# Mutating a nanobody against a bacterial acyltransferase

Target, a bacterial acyltransferase (possibly one domain of it): MWRGLFINWLASSPLLVNPVRASLMRLYGIRTTTNGIRPGCYFAGRDVVIGADTFVNYRCFFDGSAPIRIGKKCGIGMEVLFCTSTHIMGSATERAGHVNPQPITVGDGCWIGARSVILPGVTIGDGCVIGAGAVVNKDCAPNGMYAGVPARRVKELPVED

Starting binder, a nanobody of 119 residues: EVQLQESGGGLVQAGGSLRLSCAASGRTLSIYRMGWFRQAPGKEREFVAEIKWVSGSTYYADSVKGRFTISRDNAKNTVYLQMNSLKPEDTAVYYCAAEDHDSDDFNYWGQGTQVTVSS

This is the structural model for those sequences.
């Protein structure tokens, strides 16, 4: 409880320069070497790995009820939601049944557009672009652009550097 | 627009092993998961195993857990079903299936390969 309040109130402050914010997040248990985390990000759980040289923009939400793994050299747009919480669908009298958190994995070199939602259990392959506002409910094969609600593969991206 | 081709079926003694293969071609980057189903004469087609294409997560029917293993080779666009400790009740036509990213269920099917387990 107290650690969660510390990380999500103090470390998220816009008064901190990025390296200080990242250091406080590491004390909380976020595993990362990047210093590129902007203010306002919320961590409901601490089982989060953020790869080297990844940039996380303002007010992203990391559920963390199951592992969240983000690769190297990603660009995470503002207000992206990584949702690992879900339920087994229950009866008509209580649709949110037993908790069933599922992990999220984002590969290297991905560009996740602002206000997109990454749903539980999703793996995004290397080199994907996720359009702003997308709801990603299924795994994304590498080097594709995915957009929409639900997200669809709308473009093949070049594989060569 | 995904084409699936099974191979590896045949006749085997009870207790034996077979390895089925399913090669995918066409628009393979759209594949979300692949799986195996089987249908014995006079019975409904039943789920056997599945594997998510990108993550590699697997799921098995209770009747085959511990005996069958599904795996994939993404470089060859191929999924395998290793069937060990085969029983006569495993006798069926085995179908490879794929679900693309845009579908709610398996929507591509192979033509099937016969597996016969002699008692």
């Amino acid at each position: 409880m107290w650690r969660g309040l510390f990380i999500n109130w103090l470390a998220s402050s816009p008064l901190l320069v990025n390296p200080v914010r990242a250091s406080l997040m590491r004390l909380y248990g976020i595993r990362t070497t990047t210093n590129g985390i902007r203010p306002g990000c919320y961590f409901a759980g601490r089982d989060v790995v953020i790869g080297a040289d990844t940039f996380v923009n303002y007010r992203c939400f990391f559920d963390g009820s199951a592992p969240i793994r983000i690769g190297k050299k990603c660009g995470i747009g503002m207000e992206v939601l990584f949702c690992t919480s879900t339920h087994i669908m229950g009866s008509a009298t209580e649709r949110a049944g037993h908790v069933n958190p599922q992990p999220i994995t984002v590969g290297d070199g991905c560009w996740i557009g602002a206000r997109s939602v990454i749903l539980p259990g999703v793996t995004i392959g290397d080199g994907c672009v996720i359009g702003a506002g997308a709801v990603v409910n299924k795994d994304c094969a590498p080097n594709g652009m995915y957009a929409g609600v639900p997200a669809r593969r709308v473009k093949e991206l070049p594989v060569e550097d | 627009e995904v084409q699936l081709q099974e191979s590896g079926g045949g006749l085997v003694q009870a207790g034996g092993s077979l390895r089925l293969s399913c090669a995918a071609s066409g628009r393979t980057l759209s594949i979300y998961r692949m799986g195996w189903f089987r249908q014995a004469p006079g019975k409904e087609r039943e789920f056997v195993a599945e594997i998510k294409w990108v993550s590699g997560s697997t799921y098995y029917a209770d009747s085959v857990k511990g005996r069958f293993t599904i795996s994939r080779d993404n470089a060859k666009n191929t999924v395998y079903l290793q069937m060990n400790s085969l029983k006569p009740e495993d006798t069926a036509v085995y179908y490879c299936a794929a679900e693309d990213h845009d579908s709610d269920d398996f929507n591509y099917w192979g033509q099937g390969t016969q597996v016969t387990v002699s008692s």

The site on the target comprises Y146, R152, R153 and E156 in strands, and T123, G125, K138, D139, C140, A141 and A151 in loops. It mixes basic and acidic side chains with small, uncharged ones. Numbering runs sequentially along each chain rather than by an antibody scheme, and every mutation is in the binder.

All structures and binding effects described here are computed, and none has been measured. Each mutant is built on, and compared with, the best design so far, called the working design.

## 1. D102N + S103Y

Both positions lie in CDR3. Their original contacts are unknown, since the starting design cannot be placed reliably on the target. This mutant is a far better predicted binder and becomes the working design.

N102 lies against target R152 and hydrogen bonds to the backbone of R153, while Y103 makes a backbone hydrogen bond with target K138. A neutral amide may suit the edge of this strand better than a carboxylate, but the two mutations cannot be credited separately.

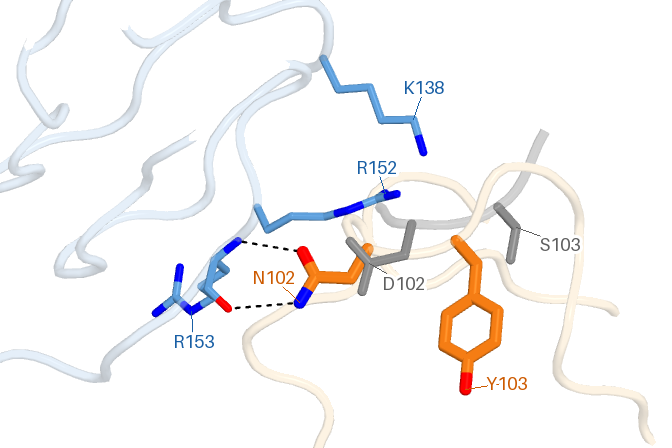
D102N + S103Y beside target K138, R152 and R153, with old side chains in gray, new ones in orange and target residues in blue. Only one of the repeated predictions is pictured each time, with dashes for its possible hydrogen bonds; the text goes by what most predictions agree on, which may be fewer bonds.

## 2. H101D + D105G

In CDR3, H101 nestles against target K138, Y146 and R152, makes a backbone hydrogen bond with K138 and hydrogen bonds to the backbone of D139. D105 has no lasting contact. The pair is predicted to be severely damaging.

No dependable binding arrangement remains. Aspartate cannot reproduce the flat ring of histidine, which makes H101D the likelier cause, although this mutant alone cannot establish that.

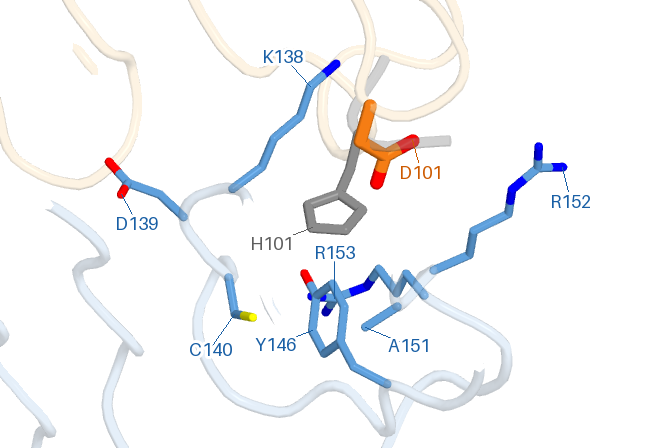
H101D among target K138, D139, Y146 and R152.

## 3. D105G

Here the CDR3 aspartate, which makes no regular contact with the target, is replaced on its own. The mutation is predicted to be harmless, leaving binding about the same, and is not kept.

G105 also stays clear of the target. Binder D104 gains a salt bridge with target K138, without evident benefit. This result points to H101D as the source of the damage in mutant 2.

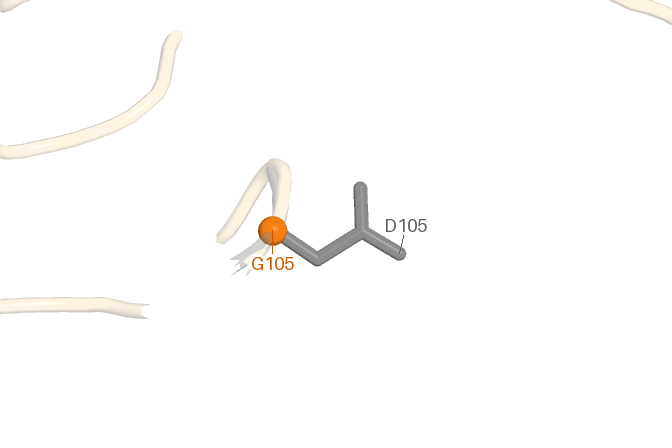
D105G, with no target residue near enough to be drawn.

## 4. L29I + Y32W + S55R

In CDR1, L29 grazes target A141, R153 and E156, and Y32 rests on K138 and D139. S55, in CDR2, hydrogen bonds to target D139 through backbone and side chain. The mutant is expected to be a much weaker binder.

Its position on the target is uncertain. Arginine might seem a natural partner for D139, but it may be too long for the place serine occupies. Either of the other mutations could also be responsible.

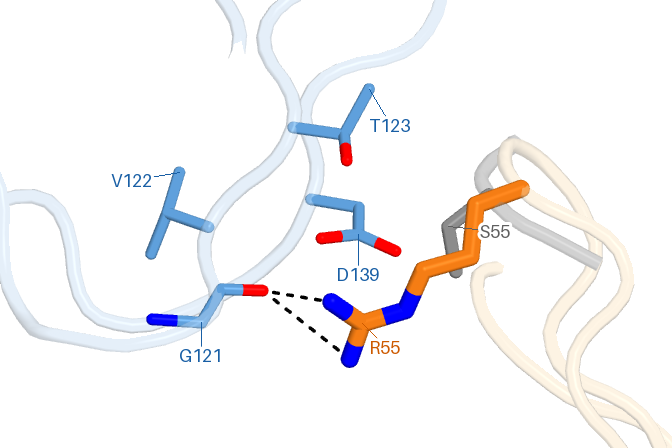
S55R near target G121, V122, T123 and D139.

## 5. D100K + Y103F

Within CDR3, D100 only brushes target K138, and Y103 has a backbone hydrogen bond with the same lysine. Together the mutations are predicted to weaken binding greatly.

The complex can no longer be modelled reliably. Phenylalanine should be able to keep a backbone bond, so suspicion falls on placing a positive charge near K138, though loss of the tyrosine hydroxyl may also matter.

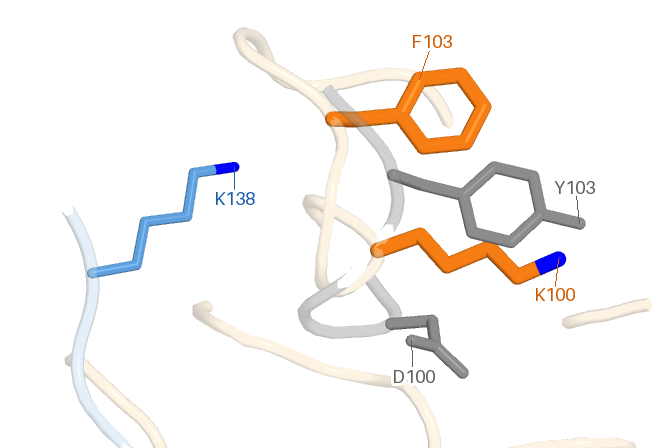
D100K + Y103F beside target K138.

## 6. L29S

The CDR1 leucine makes only glancing contact with target A141, R153 and E156. Replacing it with serine is predicted to be helpful, and the mutant becomes the working design.

S29 hydrogen bonds to target E156. A small hydroxyl group probably suits this charged patch better than a hydrocarbon side chain that is hardly buried.

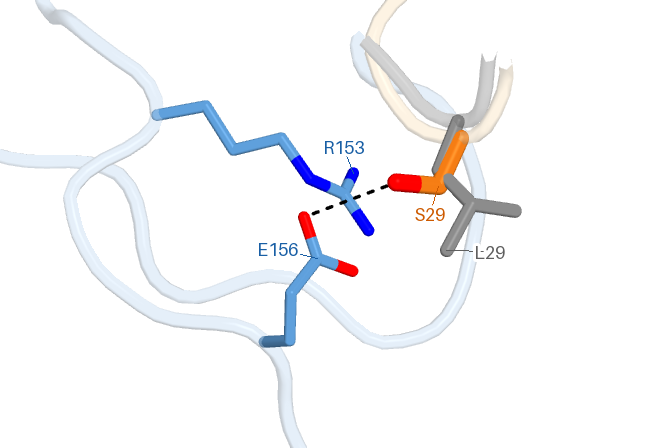
L29S beside target R153 and E156.

## 7. Y32I

Y32 of CDR1 lies across target K138 and D139. The isoleucine mutant is a far poorer predicted binder.

I32 touches the same residues, and binder S30, S55 and H101 gain contact with target R153, T123 and C140, respectively. However, the S55 side chain loses its hydrogen bond to D139. Tyrosine's broad ring and hydroxyl may hold the interface in a way that a branched aliphatic group cannot, and the added contacts do not compensate.

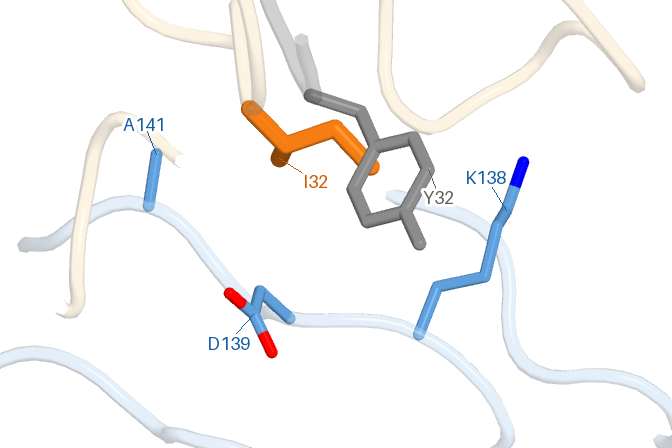
Y32I with target K138, D139 and A141.

## 8. S30I + W53L + D105G

S30, in CDR1, just reaches target R153. Neither W53 in CDR2 nor D105 in CDR3 touches the target consistently. The combination is predicted to be advantageous, and all three mutations pass into the working design.

I30 now leans on R153, plausibly against the hydrocarbon part of the arginine. L53 and G105 remain out of contact, and the salt bridge between binder D104 and target K138 reappears. Since D105G made no difference earlier, S30I is an attractive explanation, but an indirect effect of W53L cannot be excluded.

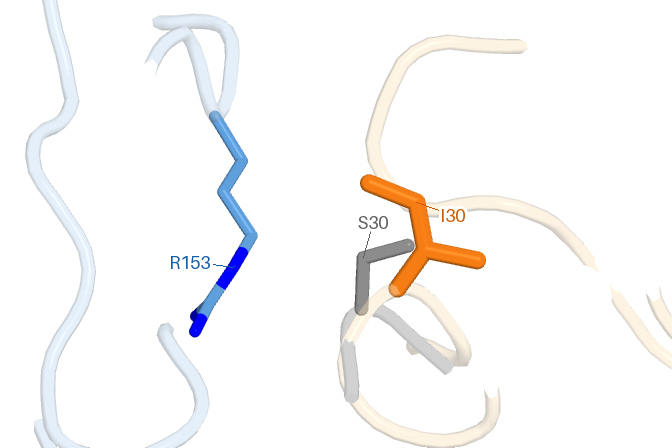
S30I beside target R153.

## 9. S29K + Y32E

These CDR1 mutations replace the serine bonded to target E156 and the tyrosine covering K138 and D139. They are predicted to be very harmful.

K29 only skims target A141, R153 and E156, forming no salt bridge in place of the hydrogen bond. E32 still touches K138 and D139, but brings its negative charge close to that of D139. Binder I30 also loses its hold on target R153. Repulsion and lost contacts probably both contribute.

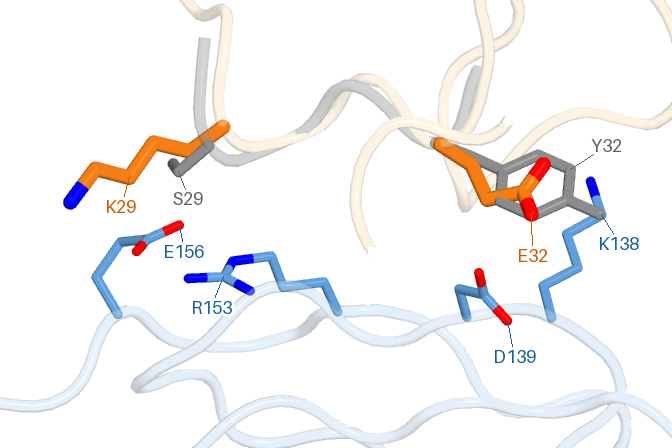
S29K + Y32E with target K138, D139, R153 and E156.

## 10. V54A

V54, in CDR2, sits against target T123, D139 and A141. Shortening it to alanine is predicted to weaken binding, so valine stays.

A54 reaches only D139. The two methyl groups of valine appear to fill the space toward T123 and A141, which alanine is too small to cover.

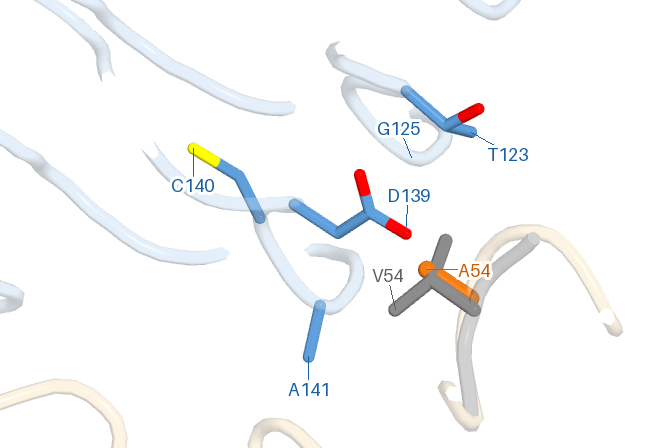
V54A among target T123, G125, D139, C140 and A141.

## 11. D100V

D100 of CDR3 has only a marginal contact with target K138. The valine mutant is expected to be a much weaker binder.

V100 is just as peripheral, but contacts shift elsewhere. Binder H101 gains hydrogen bonds to the backbone of target K138 and A151 while slipping off R152, and I30 parts from R153. The aspartate may help shape CDR3 or complement the nearby positive charge.

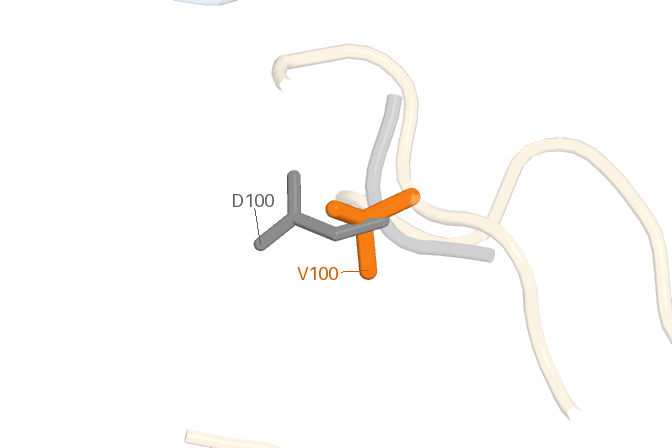
D100V, with no target residue close enough to appear.

## 12. Y32W + S55G + D104L

Y32 in CDR1 covers target K138 and D139, S55 in CDR2 touches T123 and hydrogen bonds to D139, and D104 in CDR3 forms a salt bridge with K138. A large loss of binding is predicted for this mutant.

It has no well-defined placement. The mutations enlarge a ring and remove both a hydroxyl and a charge, all around the target's K138–D139 loop, so their individual costs cannot be told apart.

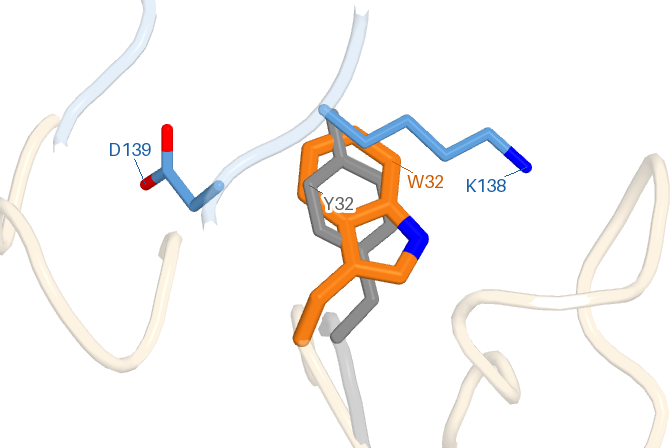
Y32W beside target K138 and D139.

## 13. H101K + N102Y + Y103W

This stretch of CDR3 holds H101 against target K138, Y146 and R152, bonds N102 to R152 and R153, and links Y103 to K138 through a backbone hydrogen bond. Replacing all three is predicted to be highly damaging.

No trustworthy complex emerges. Lysine would put a positive charge between target K138 and R152, and the larger rings may crowd the backbone bonds, but none of these effects is isolated.

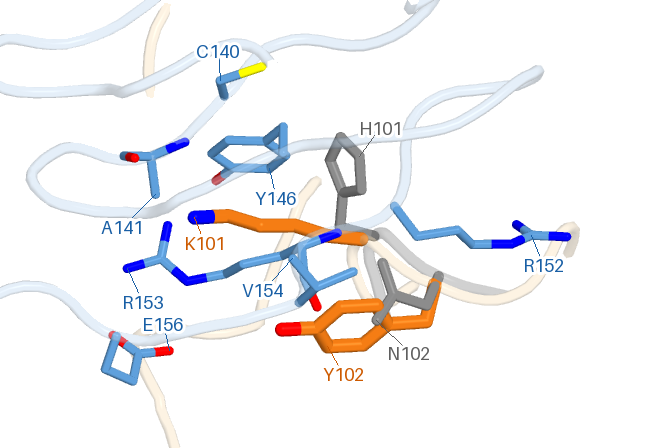
H101K + N102Y, laid onto the earlier design's pose, near target Y146, R152, R153 and E156.

## 14. R27F + Y32K

In CDR1, R27 forms a salt bridge with target E156, while Y32 lies on K138 and D139. The result is a much poorer predicted binder.

The mutant finds no settled position. Phenylalanine cannot pair with E156, and lysine at 32 could be repelled by K138 even if D139 attracts it. Loss of the tyrosine ring might be enough by itself, as mutant 7 suggests.

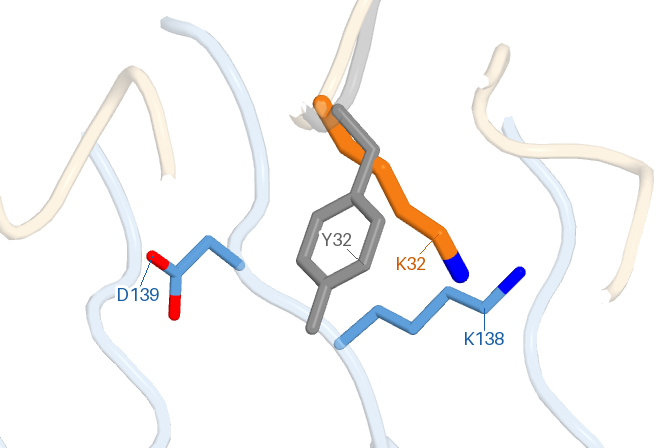
Y32K, laid onto the earlier design's pose, with target K138 and D139.

## 15. D100L

Leucine replaces the CDR3 aspartate that lightly touches target K138. This mutation is predicted to weaken binding sharply.

L100 keeps the faint contact, while binder H101 again comes away from target R152. Lysine, valine and leucine all remove the carboxylate at 100, and the latter two do so as single mutations. An indirect role in positioning H101 is plausible, since the direct contacts do not explain such large effects.

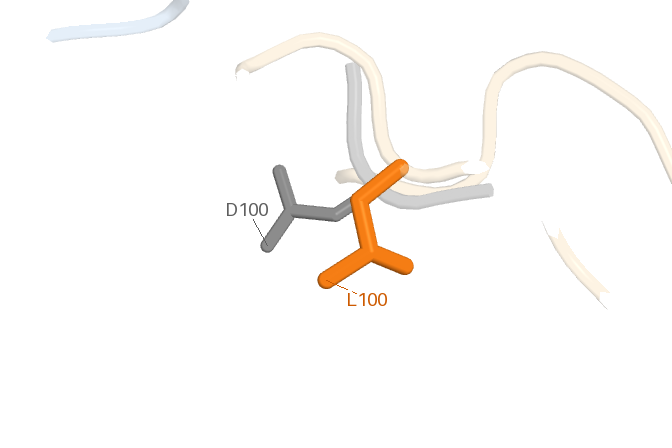
D100L, with no target residue within drawing range.

## 16. R27F + I30V + D104F

R27 and I30 in CDR1 engage target E156 and R153, through a salt bridge and nonpolar contact respectively. D104 in CDR3 pairs with target K138. This mutant is expected to bind far more weakly.

Its contacts cannot be assigned with confidence. Both salt bridges are ruled out by phenylalanine, and valine offers R153 less surface, so several losses may add together.

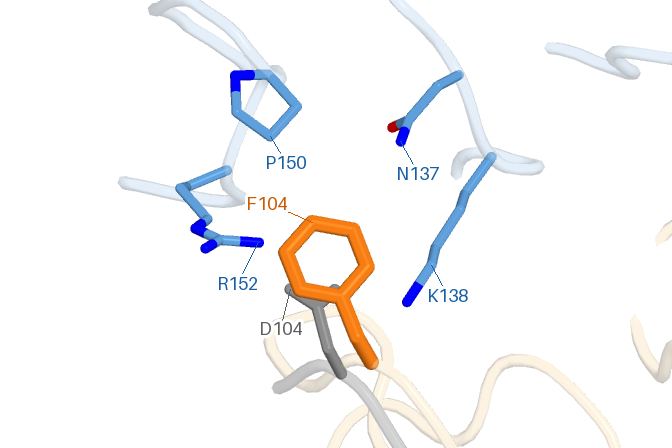
D104F near target N137, K138, P150 and R152.

## 17. S29N + Y32D + V54T

In CDR1, S29 hydrogen bonds to target E156 and Y32 meets K138 and D139. V54 in CDR2 fits against T123, D139 and A141. The three mutations together are predicted to be very harmful.

The binder's placement becomes unclear. Aspartate at 32 would lose the ring and bring like charge toward D139, as glutamate did. The milder changes at 29 and 54 cannot be judged separately.

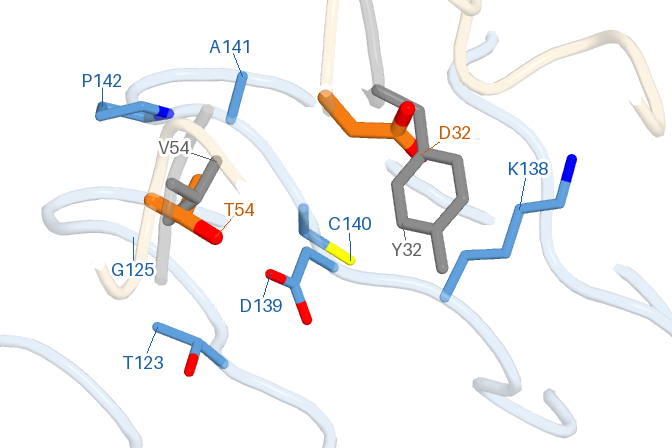
Y32D + V54T with target T123, K138, D139 and A141.

## 18. S29Q + S55H + N102W

S29 in CDR1, S55 in CDR2 and N102 in CDR3 hydrogen bond to target E156, D139 and the R152–R153 strand, respectively. Enlarging all three gives a far poorer predicted binder.

No convincing arrangement is found. These bonds may depend on short side chains that let the loops approach closely, though the contribution of each position is unresolved.

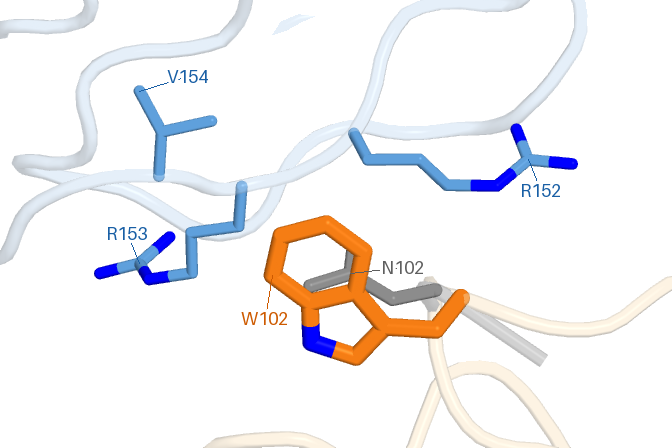
N102W beside target R152, R153 and V154.

## The best design and what the target favors

The best design is mutant 8, which carries L29S, S30I, W53L, D102N, S103Y and D105G. It is expected to bind far more strongly than the starting nanobody, and its interface is modelled with confidence.

Its sequence: EVQLQESGGGLVQAGGSLRLSCAASGRTSIIYRMGWFRQAPGKEREFVAEIKLVSGSTYYADSVKGRFTISRDNAKNTVYLQMNSLKPEDTAVYYCAAEDHNYDGFNYWGQGTQVTVSS

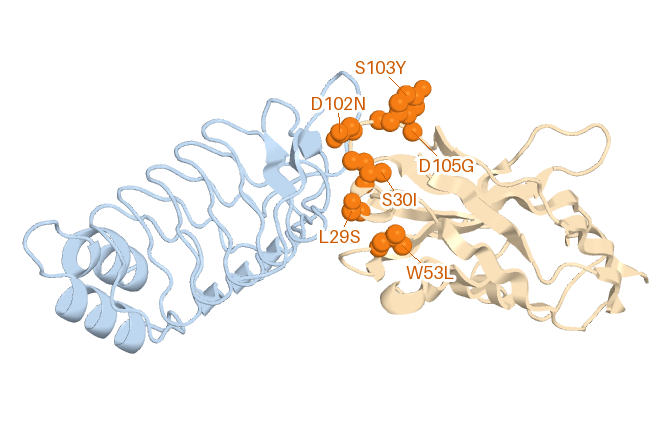
The final complex, with the target in pale blue, the binder in pale orange and side chains that differ from the start as orange spheres.

The predictions favor a binder that surrounds the target's K138–D139 loop and extends along R152, R153 and E156. In CDR3, this means histidine at 101 against target K138, Y146 and R152, a compact amide at 102 for the strand backbone, and tyrosine at 103, which bonds through its backbone. Binder E99 and D104 form salt bridges with K138, although neither was mutated alone. Aspartate at 100 is favored despite its slight contact.

In CDR1, the predictions favor arginine at 27 and a small hydroxyl at 29 facing target E156, isoleucine at 30 against R153, and tyrosine at 32 over K138 and D139. In CDR2, they favor valine at 54 to reach target T123 and A141, and serine at 55 to bond with D139. Support for positions 29, 32, 54 and 100 comes from single mutations, while the other preferences rest on contacts and combined changes.

The changes to avoid, on these predictions, are replacing Y32, putting an aliphatic residue at 100 and shrinking V54. With less certainty, the predictions also disfavor a charged replacement for H101, bulky residues at 55 or 102, and removal of the salt bridges to target K138 and E156.